Side-chain chemistry of a minibinder against a Chlamydomonadales rhodanese domain

A binder at this site must cover nonpolar side chains while also accommodating the charged groups and exposed backbone around them, which otherwise pair with water. The surface spans helices, strands and loops of a rhodanese domain-containing protein from Chlamydomonadales. All structures and binding effects described here are predictions, and none has been measured.

Target sequence: MASDGVVAPELARVKPAEVAERVKANEIVIVDVRDEKEVAEGRIKGSLNVPSSVFKSDDPAALDQVIKGPLSGAKEVVVHCHFCKVRGPTCAQALNNRLKALGAEAGTEVKVLDGGIAAFMEQFKGDGALVELPEAGWNPAAQH

Starting minibinder, 80 residues: QSPEERIEELAREAREVVAELARTAPDPGARRQLRRIGFAIGFPYFSGSQLEVYAERYPEARPEVERLRELEREIRALRQ

This is the structural model for those sequences.
Amino acid sequence: MASDGVVAPELARVKPAEVAERVKANEIVIVDVRDEKEVAEGRIKGSLNVPSSVFKSDDPAALDQVIKGPLSGAKEVVVHCHFCKVRGPTCAQALNNRLKALGAEAGTEVKVLDGGIAAFMEQFKGDGALVELPEAGWNPAAQH
Amino acid sequence: QSPEERIEELAREAREVVAELARTAPDPGARRQLRRIGFAIGFPYFSGSQLEVYAERYPEARPEVERLRELEREIRALRQ
């Protein structure tokens, strides 16, 4: 068991610096699975907020709409939550499984932001080209 | 007119603006971004962030982006 305690261990993790570079190059789609309050605390600029409930539903209709719409033609999708220990990897796995089921996985690679938005903000919260923050800056609620 | 009917009317107008932008899009990348924006209009999580990124990259679309921002604000207000 090389993956003890790791959710979705088969999916590649991408470091904040690599994501930052590719966001500036407009080369990836970033999917933020956090709730509206969390997104209001700060977000990666241009990210698509698709709440985790879309990925957890027994009926795949909403997820299929996301795949066929905003993710259509994406070569790389990076999924994240706050820490990317559970919510993000779980949603990323659901996305990857659905892409396989639809026969679409060859065109789109699903990855997880290593350390989540918390790690991204630790490094990049000062870069207005990369993040959107309220006037008070990055001050996430303690309970995540 | 109910709030739900008004939201659908605004979303339809927003999708028409997106469709016009897509018809005149300068490259395939612009069309991909606009598809993502157009899909987001149908979700409660539509966001000005995607619009600003588009307008920064394609400044000629700023008038249409500002119209889309107005529509998004009105939809958000009705959902409160």
């Amino acid at each position: 068991m090389a993956s003890d305690g790791v959710v979705a261990p088969e999916l590649a993790r991408v470091k904040p610096a690599e994501v930052a570079e590719r966001v500036k190059a407009n080369e990836i789609v970033i999917v933020d699975v956090r709730d509206e309050k969390e997104v209001a605390e700060g977000r990666i600029k241009g990210s698509l907020n698709v709440p985790s409930s879309v990925f957890k539903s027994d009926d795949p209709a909403a997820l299929d709409q996301v795949i066929k719409g905003p993710l259509s033609g994406a070569k790389e999708v990076v999924v994240h939550c706050h820490f990317c220990k559970v919510r993000g990897p779980t949603c990323a796995q659901a996305l990857n499984n659905r892409l396989k089921a639809l026969g679409a996985e060859a065109g789109t690679e699903v990855k997880v932001l290593d350390g989540g938005i918390a790690a991204f903000m630790e490094q990049f919260k000062g870069d207005g080209a990369l993040v959107e923050l309220p006037e008070a800056g990055w001050n996430p609620a303690a309970q995540h | 007119q109910s709030p739900e009917e008004r939201i659908e009317e605004l979303a339809r107008e927003a999708r028409e603006v997106v469709a016009e932008l897509a018809r005149t899009a300068p490259d395939p990348g612009a069309r991909r971004q606009l598809r993502r924006i157009g899909f987001a209009i149908g979700f409660p999580y539509f966001s000005g962030s995607q619009l600003e990124v588009y307008a920064e990259r394609y400044p000629e679309a700023r008038p249409e982006v500002e119209r889309l921002r107005e529509l998004e604000r009105e939809i958000r207000a009705l959902r409160q």

At the start, the binder's helix 2 lies against target Asn26, Val29 and Gly69, and the following loop meets target Pro51 and Arg43. Helix 3 engages target Lys45, Gly46 and Glu132, while helix 4 forms a salt bridge to target Glu36. Each candidate is made from, and compared with, the best design so far, called the template.

The first candidate changes glutamine 33 to tyrosine and phenylalanine 43 to histidine, and it ranks better. In helix 2, binder Tyr33 rests against target Asn26, replacing the glutamine's hydrogen bond. In the loop, where phenylalanine only grazes target Gln65 and Val66, histidine settles against target Gln65, Gly69 and Pro70. Either mutation could account for the gain, and both enter the template.

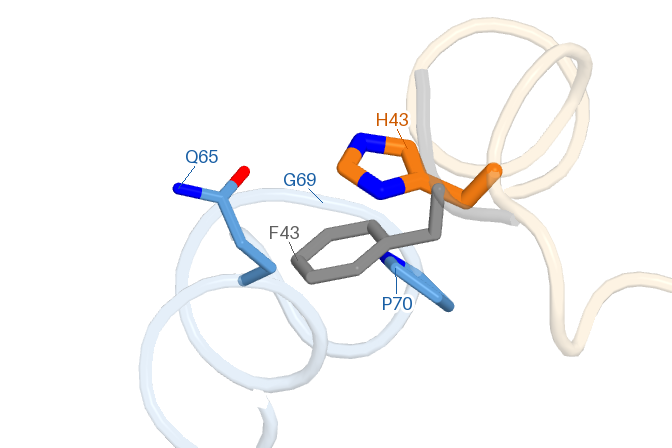
Phenylalanine 43 to histidine near target Gln65, Gly69 and Pro70, with the old binder overlaid on the new pose (old side chain gray, new orange, target residues blue). In every panel, a dashed line is a polar contact in that particular model; the description keeps to bonds found in a majority of the models.

Changing alanine 40 to arginine together with histidine 43 to tyrosine sends computed binding sharply down. In the template, both binder residues lean on target Pro70, and the histidine also meets target Gln65 and Gly69. The candidate cannot be placed reliably on the target, so its contacts cannot show which larger side chain is responsible.

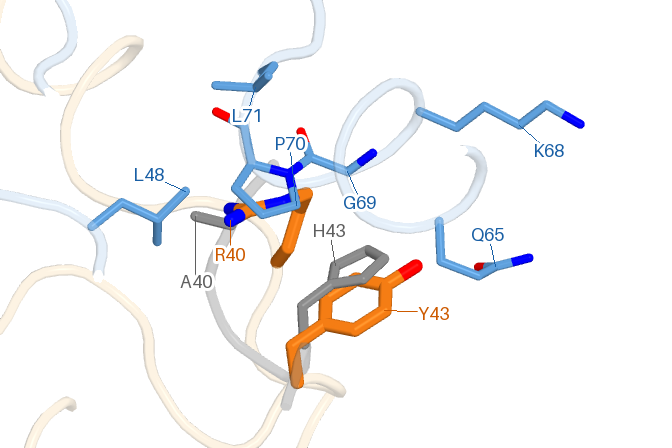
Alanine 40 to arginine and histidine 43 to tyrosine, overlaid on the earlier pose near target Leu48, Gln65 and Pro70.

Alanine 40 to arginine alone also ranks far worse. Again no dependable binding arrangement emerges, so this mutation is enough to disrupt the model. The space where helix 2 presents a methyl group to target Pro70 probably cannot hold a long, charged side chain.

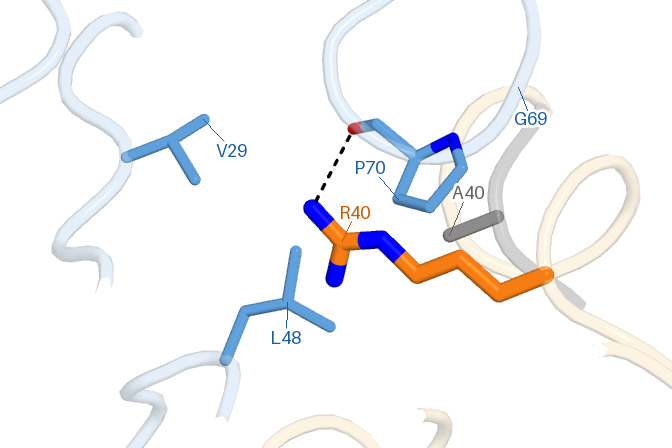
Alanine 40 to arginine beside target Val29, Leu48, Gly69 and Pro70.

With phenylalanine 39 to methionine and arginine 57 to glutamine, computed binding is essentially unchanged. Binder Met39 in helix 2 keeps the ring's contact with target Ser72 and adds target Gly69. In helix 3, the arginine skims target Lys24, and the glutamine is similarly loose against target Val23, Lys24 and Asn26. Neither mutation is kept.

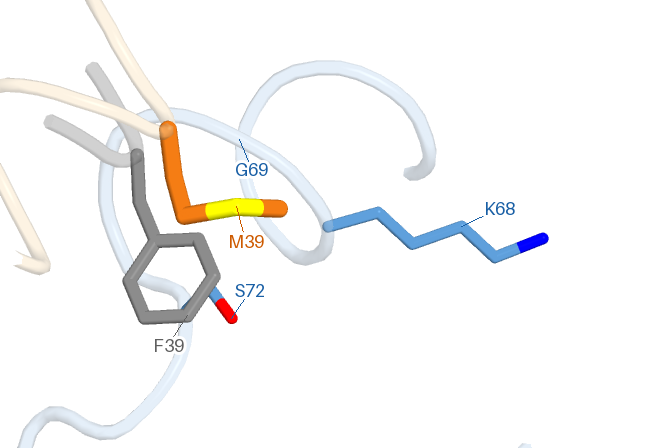
Phenylalanine 39 to methionine with target Lys68, Gly69 and Ser72.

Alanine 40 to glycine comes out ahead in the prediction. Without its methyl group, this position only brushes target Gly69 and Pro70, but binder Ser47 gains a contact with target Leu48. Glycine usually costs a helix some stability, yet here the lost bulk may let the neighbouring loop seat better. Gly40 joins the template.

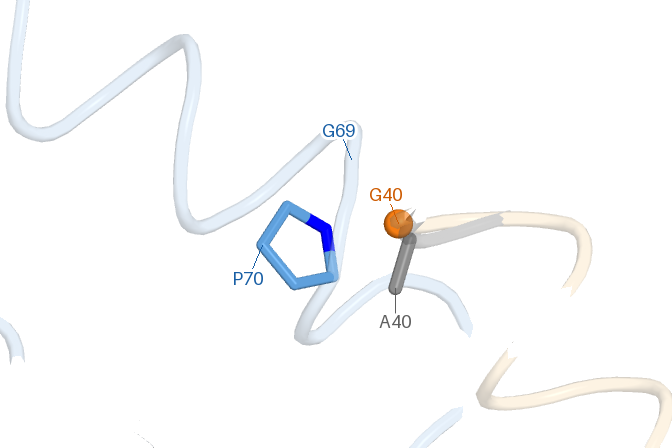
Alanine 40 to glycine opposite target Gly69 and Pro70.

The candidate carrying glycine 29 to isoleucine ranks about level with the template. The glycine, in helix 2, hardly reaches target Asn26, and the branched replacement makes only glancing contact with target Ala25 and Asn26. Binder Arg57 gains a hydrogen bond to the backbone of target Lys24 without evident benefit, and the template stands.

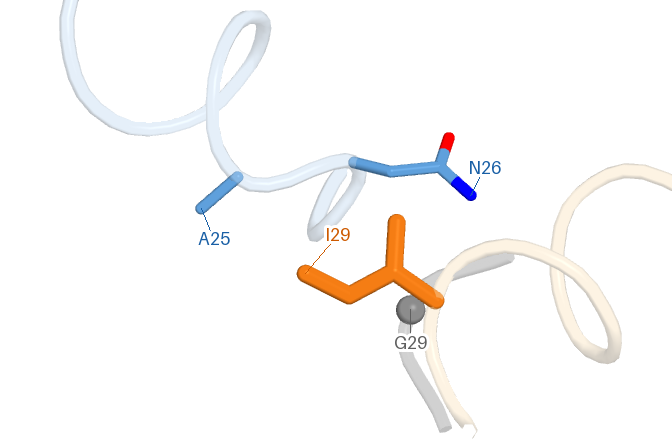
Glycine 29 to isoleucine near target Ala25 and Asn26.

Mutating glutamate 56 to arginine is expected to give a much weaker binder. The glutamate in helix 3 forms a salt bridge with target Lys45, whereas the candidate has no convincing docked position. Placing a positive charge opposite the lysine plausibly turns attraction into repulsion.

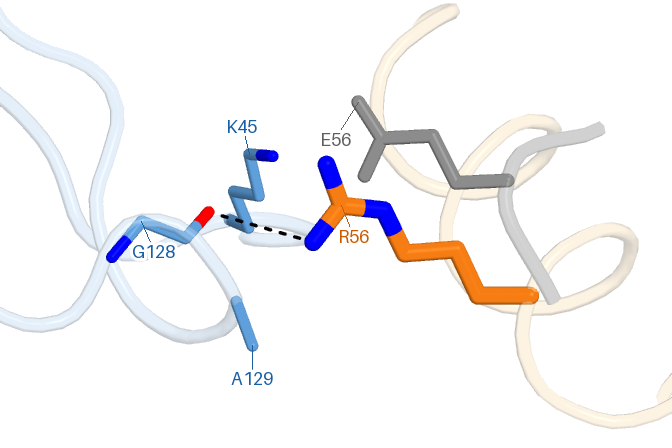
Glutamate 56 to arginine with target Lys45, Gly128 and Ala129.

Returning histidine 43 to phenylalanine ranks far worse. In the current template, the histidine hydrogen bonds to the backbone of target Gln65 and nestles against target Gln65, Val66 and Pro70. Phenylalanine holds no lasting contact, and binder Ser47 loses both its hydrogen bond to the backbone of target Ser47 and its contact with target Leu48. The polar imidazole ring appears to anchor the loop in a way that a hydrocarbon ring cannot.

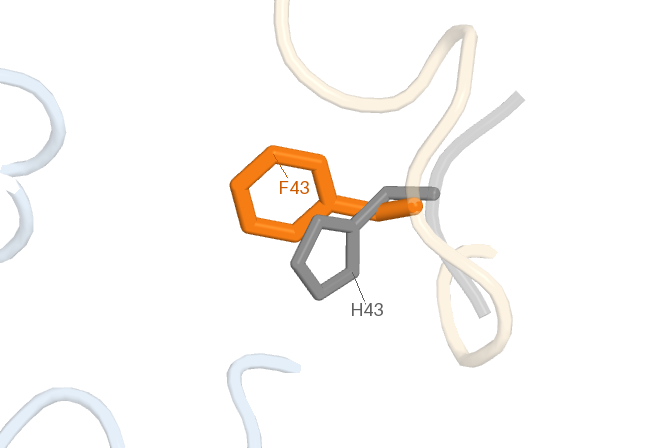
Histidine 43 to phenylalanine, with the old binder overlaid on the new pose and no target residue near enough to draw.

Computed binding goes down when phenylalanine 39 to arginine is paired with serine 49 to asparagine. Binder Arg39 lies against target Ser72, as the phenylalanine does. In helix 3, Asn49 keeps the serine's hydrogen bond to the backbone of target Gly46, bonds to target Glu132 and the backbone of target Ser47, and presses on target Arg43, Lys45 and Gly46. Binder Arg57 also bonds to the backbone of target Lys24. These added contacts do not explain the decline.

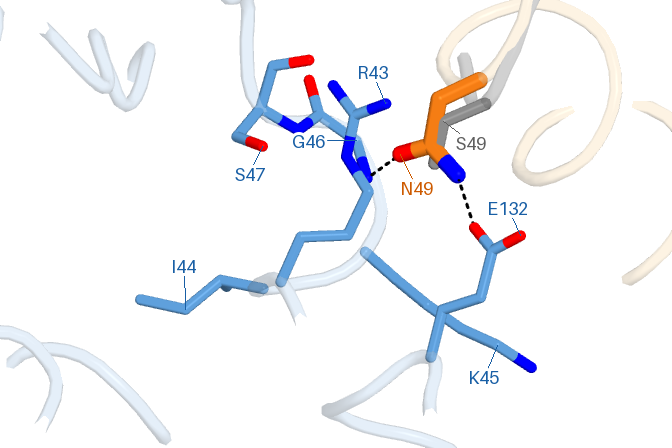
Serine 49 to asparagine among target Arg43, Lys45, Gly46, Ser47 and Glu132.

A candidate combining glycine 40 to arginine with histidine 43 to asparagine comes out far behind in the prediction. Both positions face the region of target Pro70 in the template, but the new complex is too uncertain to assign contacts. The earlier result for Arg40 alone makes it a likely cause and leaves the asparagine's effect unresolved.

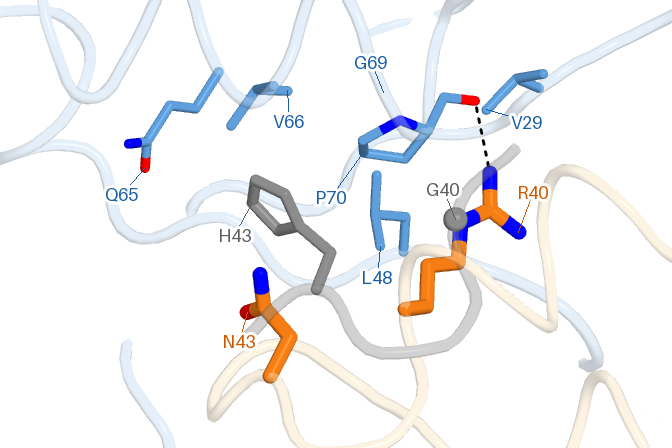
Glycine 40 to arginine and histidine 43 to asparagine near target Leu48, Gln65, Val66 and Pro70.

Tyrosine 33 to serine ranks worse. The serine hydrogen bonds to target Asn26 where the ring had covered it. Elsewhere, binder Arg35 meets target Ser72, and binder Arg32 comes against target Lys75, bringing like charges together. Lost aromatic surface and this repulsion may both contribute, and Tyr33 stays.

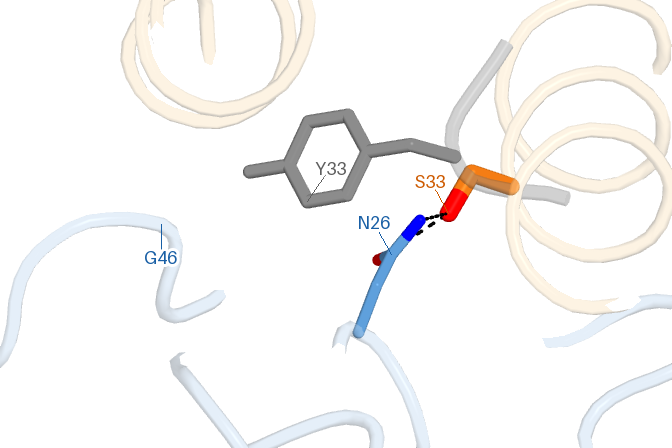
Tyrosine 33 to serine with target Asn26 and Gly46.

With arginine 57 to isoleucine, the candidate is expected to be a weaker binder. In this template, the arginine lies along target Lys24 and hydrogen bonds to target Asn26 and the backbone of target Val23. Isoleucine makes no persistent contact. Since glutamine is tolerated in an earlier double mutation, reach and polarity may matter more here than charge.

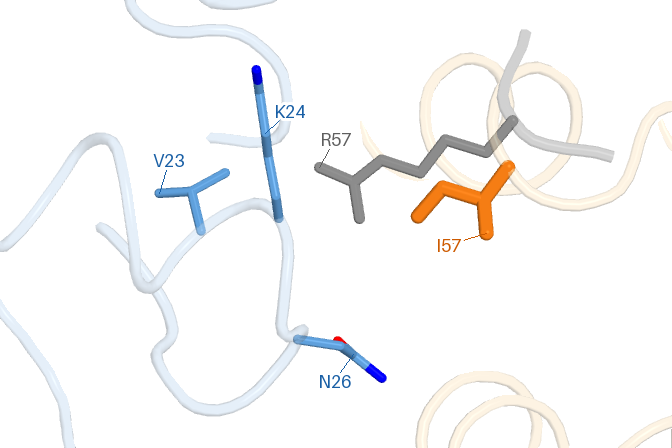
Arginine 57 to isoleucine near target Val23, Lys24 and Asn26.

Phenylalanine 39 to glutamate with histidine 43 to asparagine lowers computed binding greatly. Binder Glu39 trades packing against target Ser72 for a hydrogen bond to it. Binder Asn43 retains the bond to the backbone of target Gln65 and the contact with target Pro70, but no longer fits snugly against target Gln65 and Val66. Histidine's shape may therefore matter alongside its hydrogen bond, although the new negative charge could also be responsible.

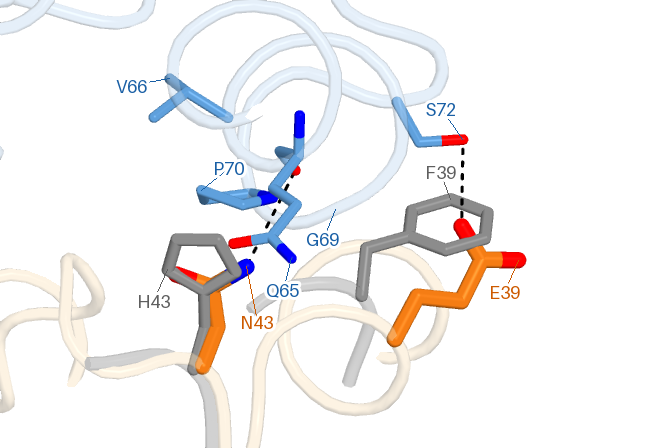
Phenylalanine 39 to glutamate and histidine 43 to asparagine with target Gln65, Val66, Pro70 and Ser72.

Serine 49 to glycine falls far behind in the prediction. The hydrogen bond to the backbone of target Gly46 disappears, leaving only faint contact with target Gly46 and Glu132. The serine hydroxyl seems to be an important attachment point, and glycine may also loosen helix 3.

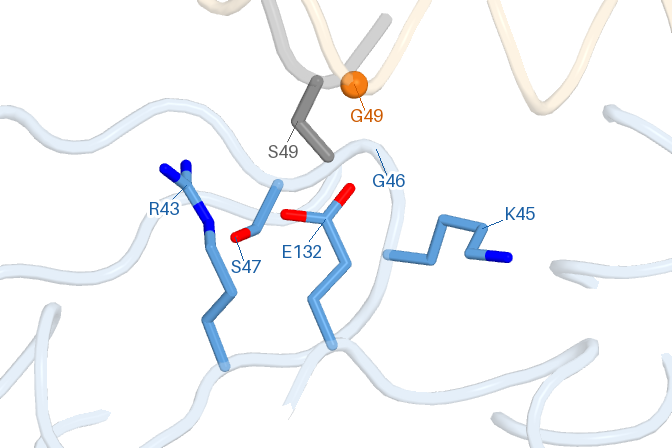
Serine 49 to glycine beside target Arg43, Gly46 and Glu132.

Changing serine 49 to leucine likewise ranks far worse. The model finds no trustworthy placement for this binder. Leucine's side chain cannot replace the hydrogen bond to target Gly46, and it is probably too bulky and nonpolar for a spot lined by backbone and charged groups.

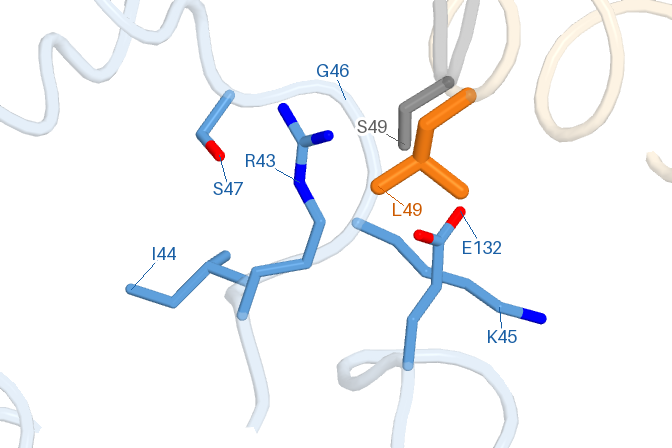
Serine 49 to leucine, overlaid on the earlier pose among target Arg43, Lys45, Gly46 and Glu132.

Glutamate 56 to glutamine leaves computed binding about where it was. A hydrogen bond to target Lys45 replaces the salt bridge, suggesting that a neutral acceptor can serve this lysine even though arginine cannot. The template retains the glutamate.

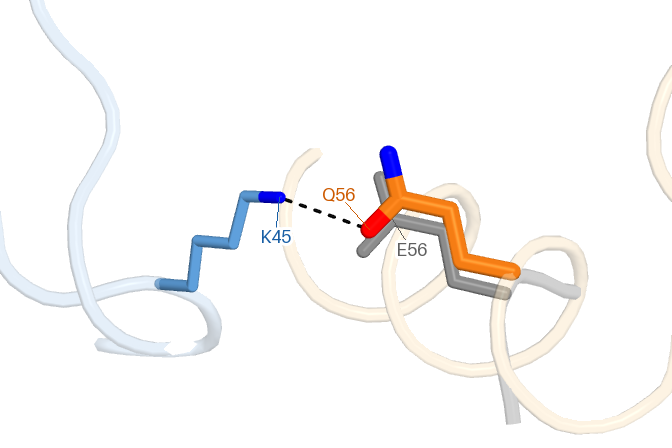
Glutamate 56 to glutamine facing target Lys45.

On its own, phenylalanine 39 to arginine ranks about the same as the template and is not adopted. The arginine preserves the contact with target Ser72 and adds a hydrogen bond to its backbone. This points to binder Asn49 as the likely liability in the earlier pairing, perhaps because it fits less comfortably than serine despite its extra contacts.

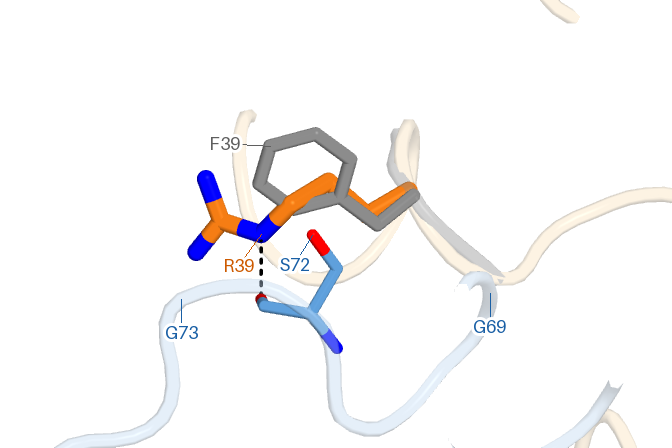
Phenylalanine 39 to arginine near target Gly69, Ser72 and Gly73.

Glycine 29 to methionine is expected to make a stronger binder. Where glycine scarcely meets target Asn26, methionine lies across target Ala25 and Asn26. Binder Arg36 and Gln50 also gain hydrogen bonds to the backbones of target Pro70 and Gly46, respectively. A long, flexible side chain apparently reaches a surface that the shorter, branched isoleucine only skims. Met29 is carried forward.

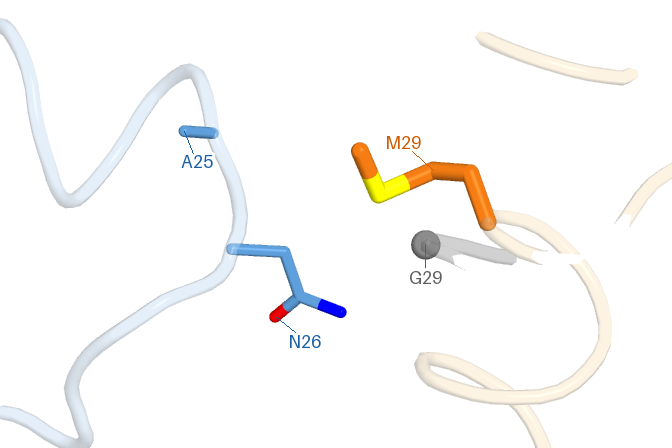
Glycine 29 to methionine with target Ala25 and Asn26.

Computed binding drops steeply with tyrosine 45 to arginine. From the binder's loop, the tyrosine covers target Val50, Pro51, Val54 and Val66, while the arginine candidate yields no well-defined complex. This hydrophobic patch likely suits a broad ring and offers little compensation for burying a charge.

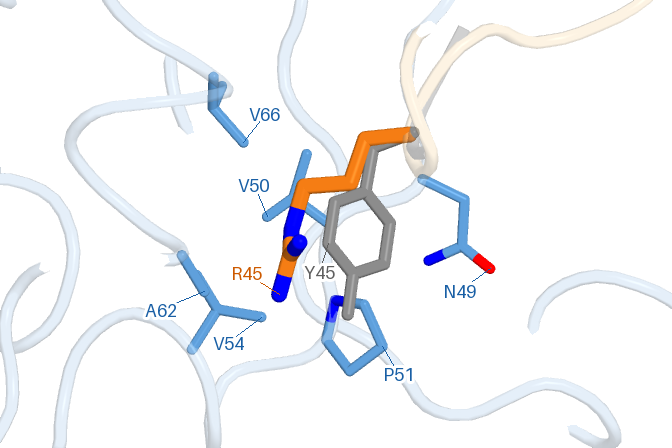
Tyrosine 45 to arginine, overlaid on the earlier pose near target Val50, Pro51, Val54 and Val66.

The best design overall combines glycine 29 to methionine, glutamine 33 to tyrosine, alanine 40 to glycine and phenylalanine 43 to histidine. It ranks far better than the starting design, and its interface is predicted with confidence.

Final sequence: QSPEERIEELAREAREVVAELARTAPDPMARRYLRRIGFGIGHPYFSGSQLEVYAERYPEARPEVERLRELEREIRALRQ

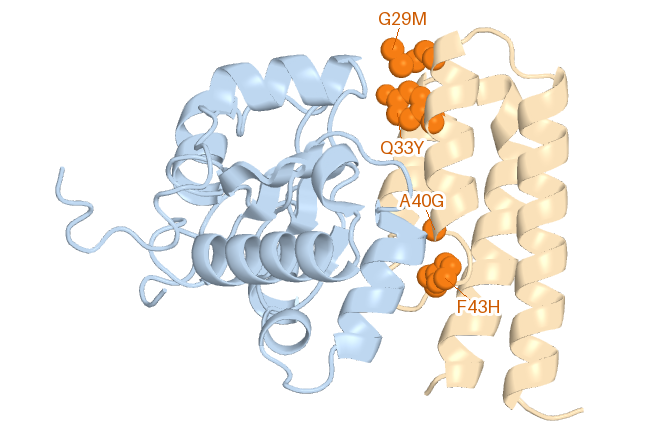
The final complex, with the target pale blue, the binder pale orange and side chains that differ from the start as orange spheres.

Along the binder's helix 2, the predictions favor a long, flexible Met29 and an aromatic Tyr33 against target Asn26, with minimal bulk at position 40 opposite target Pro70. Binder Arg32 and Arg36 hydrogen bond to the target backbone, though neither is tested by mutation, and position 39 accepts phenylalanine, arginine and apparently methionine. In the loop, the favored residues are His43, a polar ring beside target Gly69 and Pro70, and Tyr45 over the valine-rich patch, with binder Ser47 linking to target Arg43, Ser47 and Leu48.

In helix 3, the predictions favor the small hydroxyl of Ser49 between target Gly46 and Glu132, glutamate or glutamine at position 56 for target Lys45, and a long polar side chain at 57. Binder Gln50 and Val53 add contacts to the same target loop. The substitutions to avoid in the binder are arginine at 40, 45 or 56, phenylalanine at 43, serine at 33, isoleucine at 57, the pairing of Glu39 with Asn43, and glycine, leucine or probably asparagine at 49.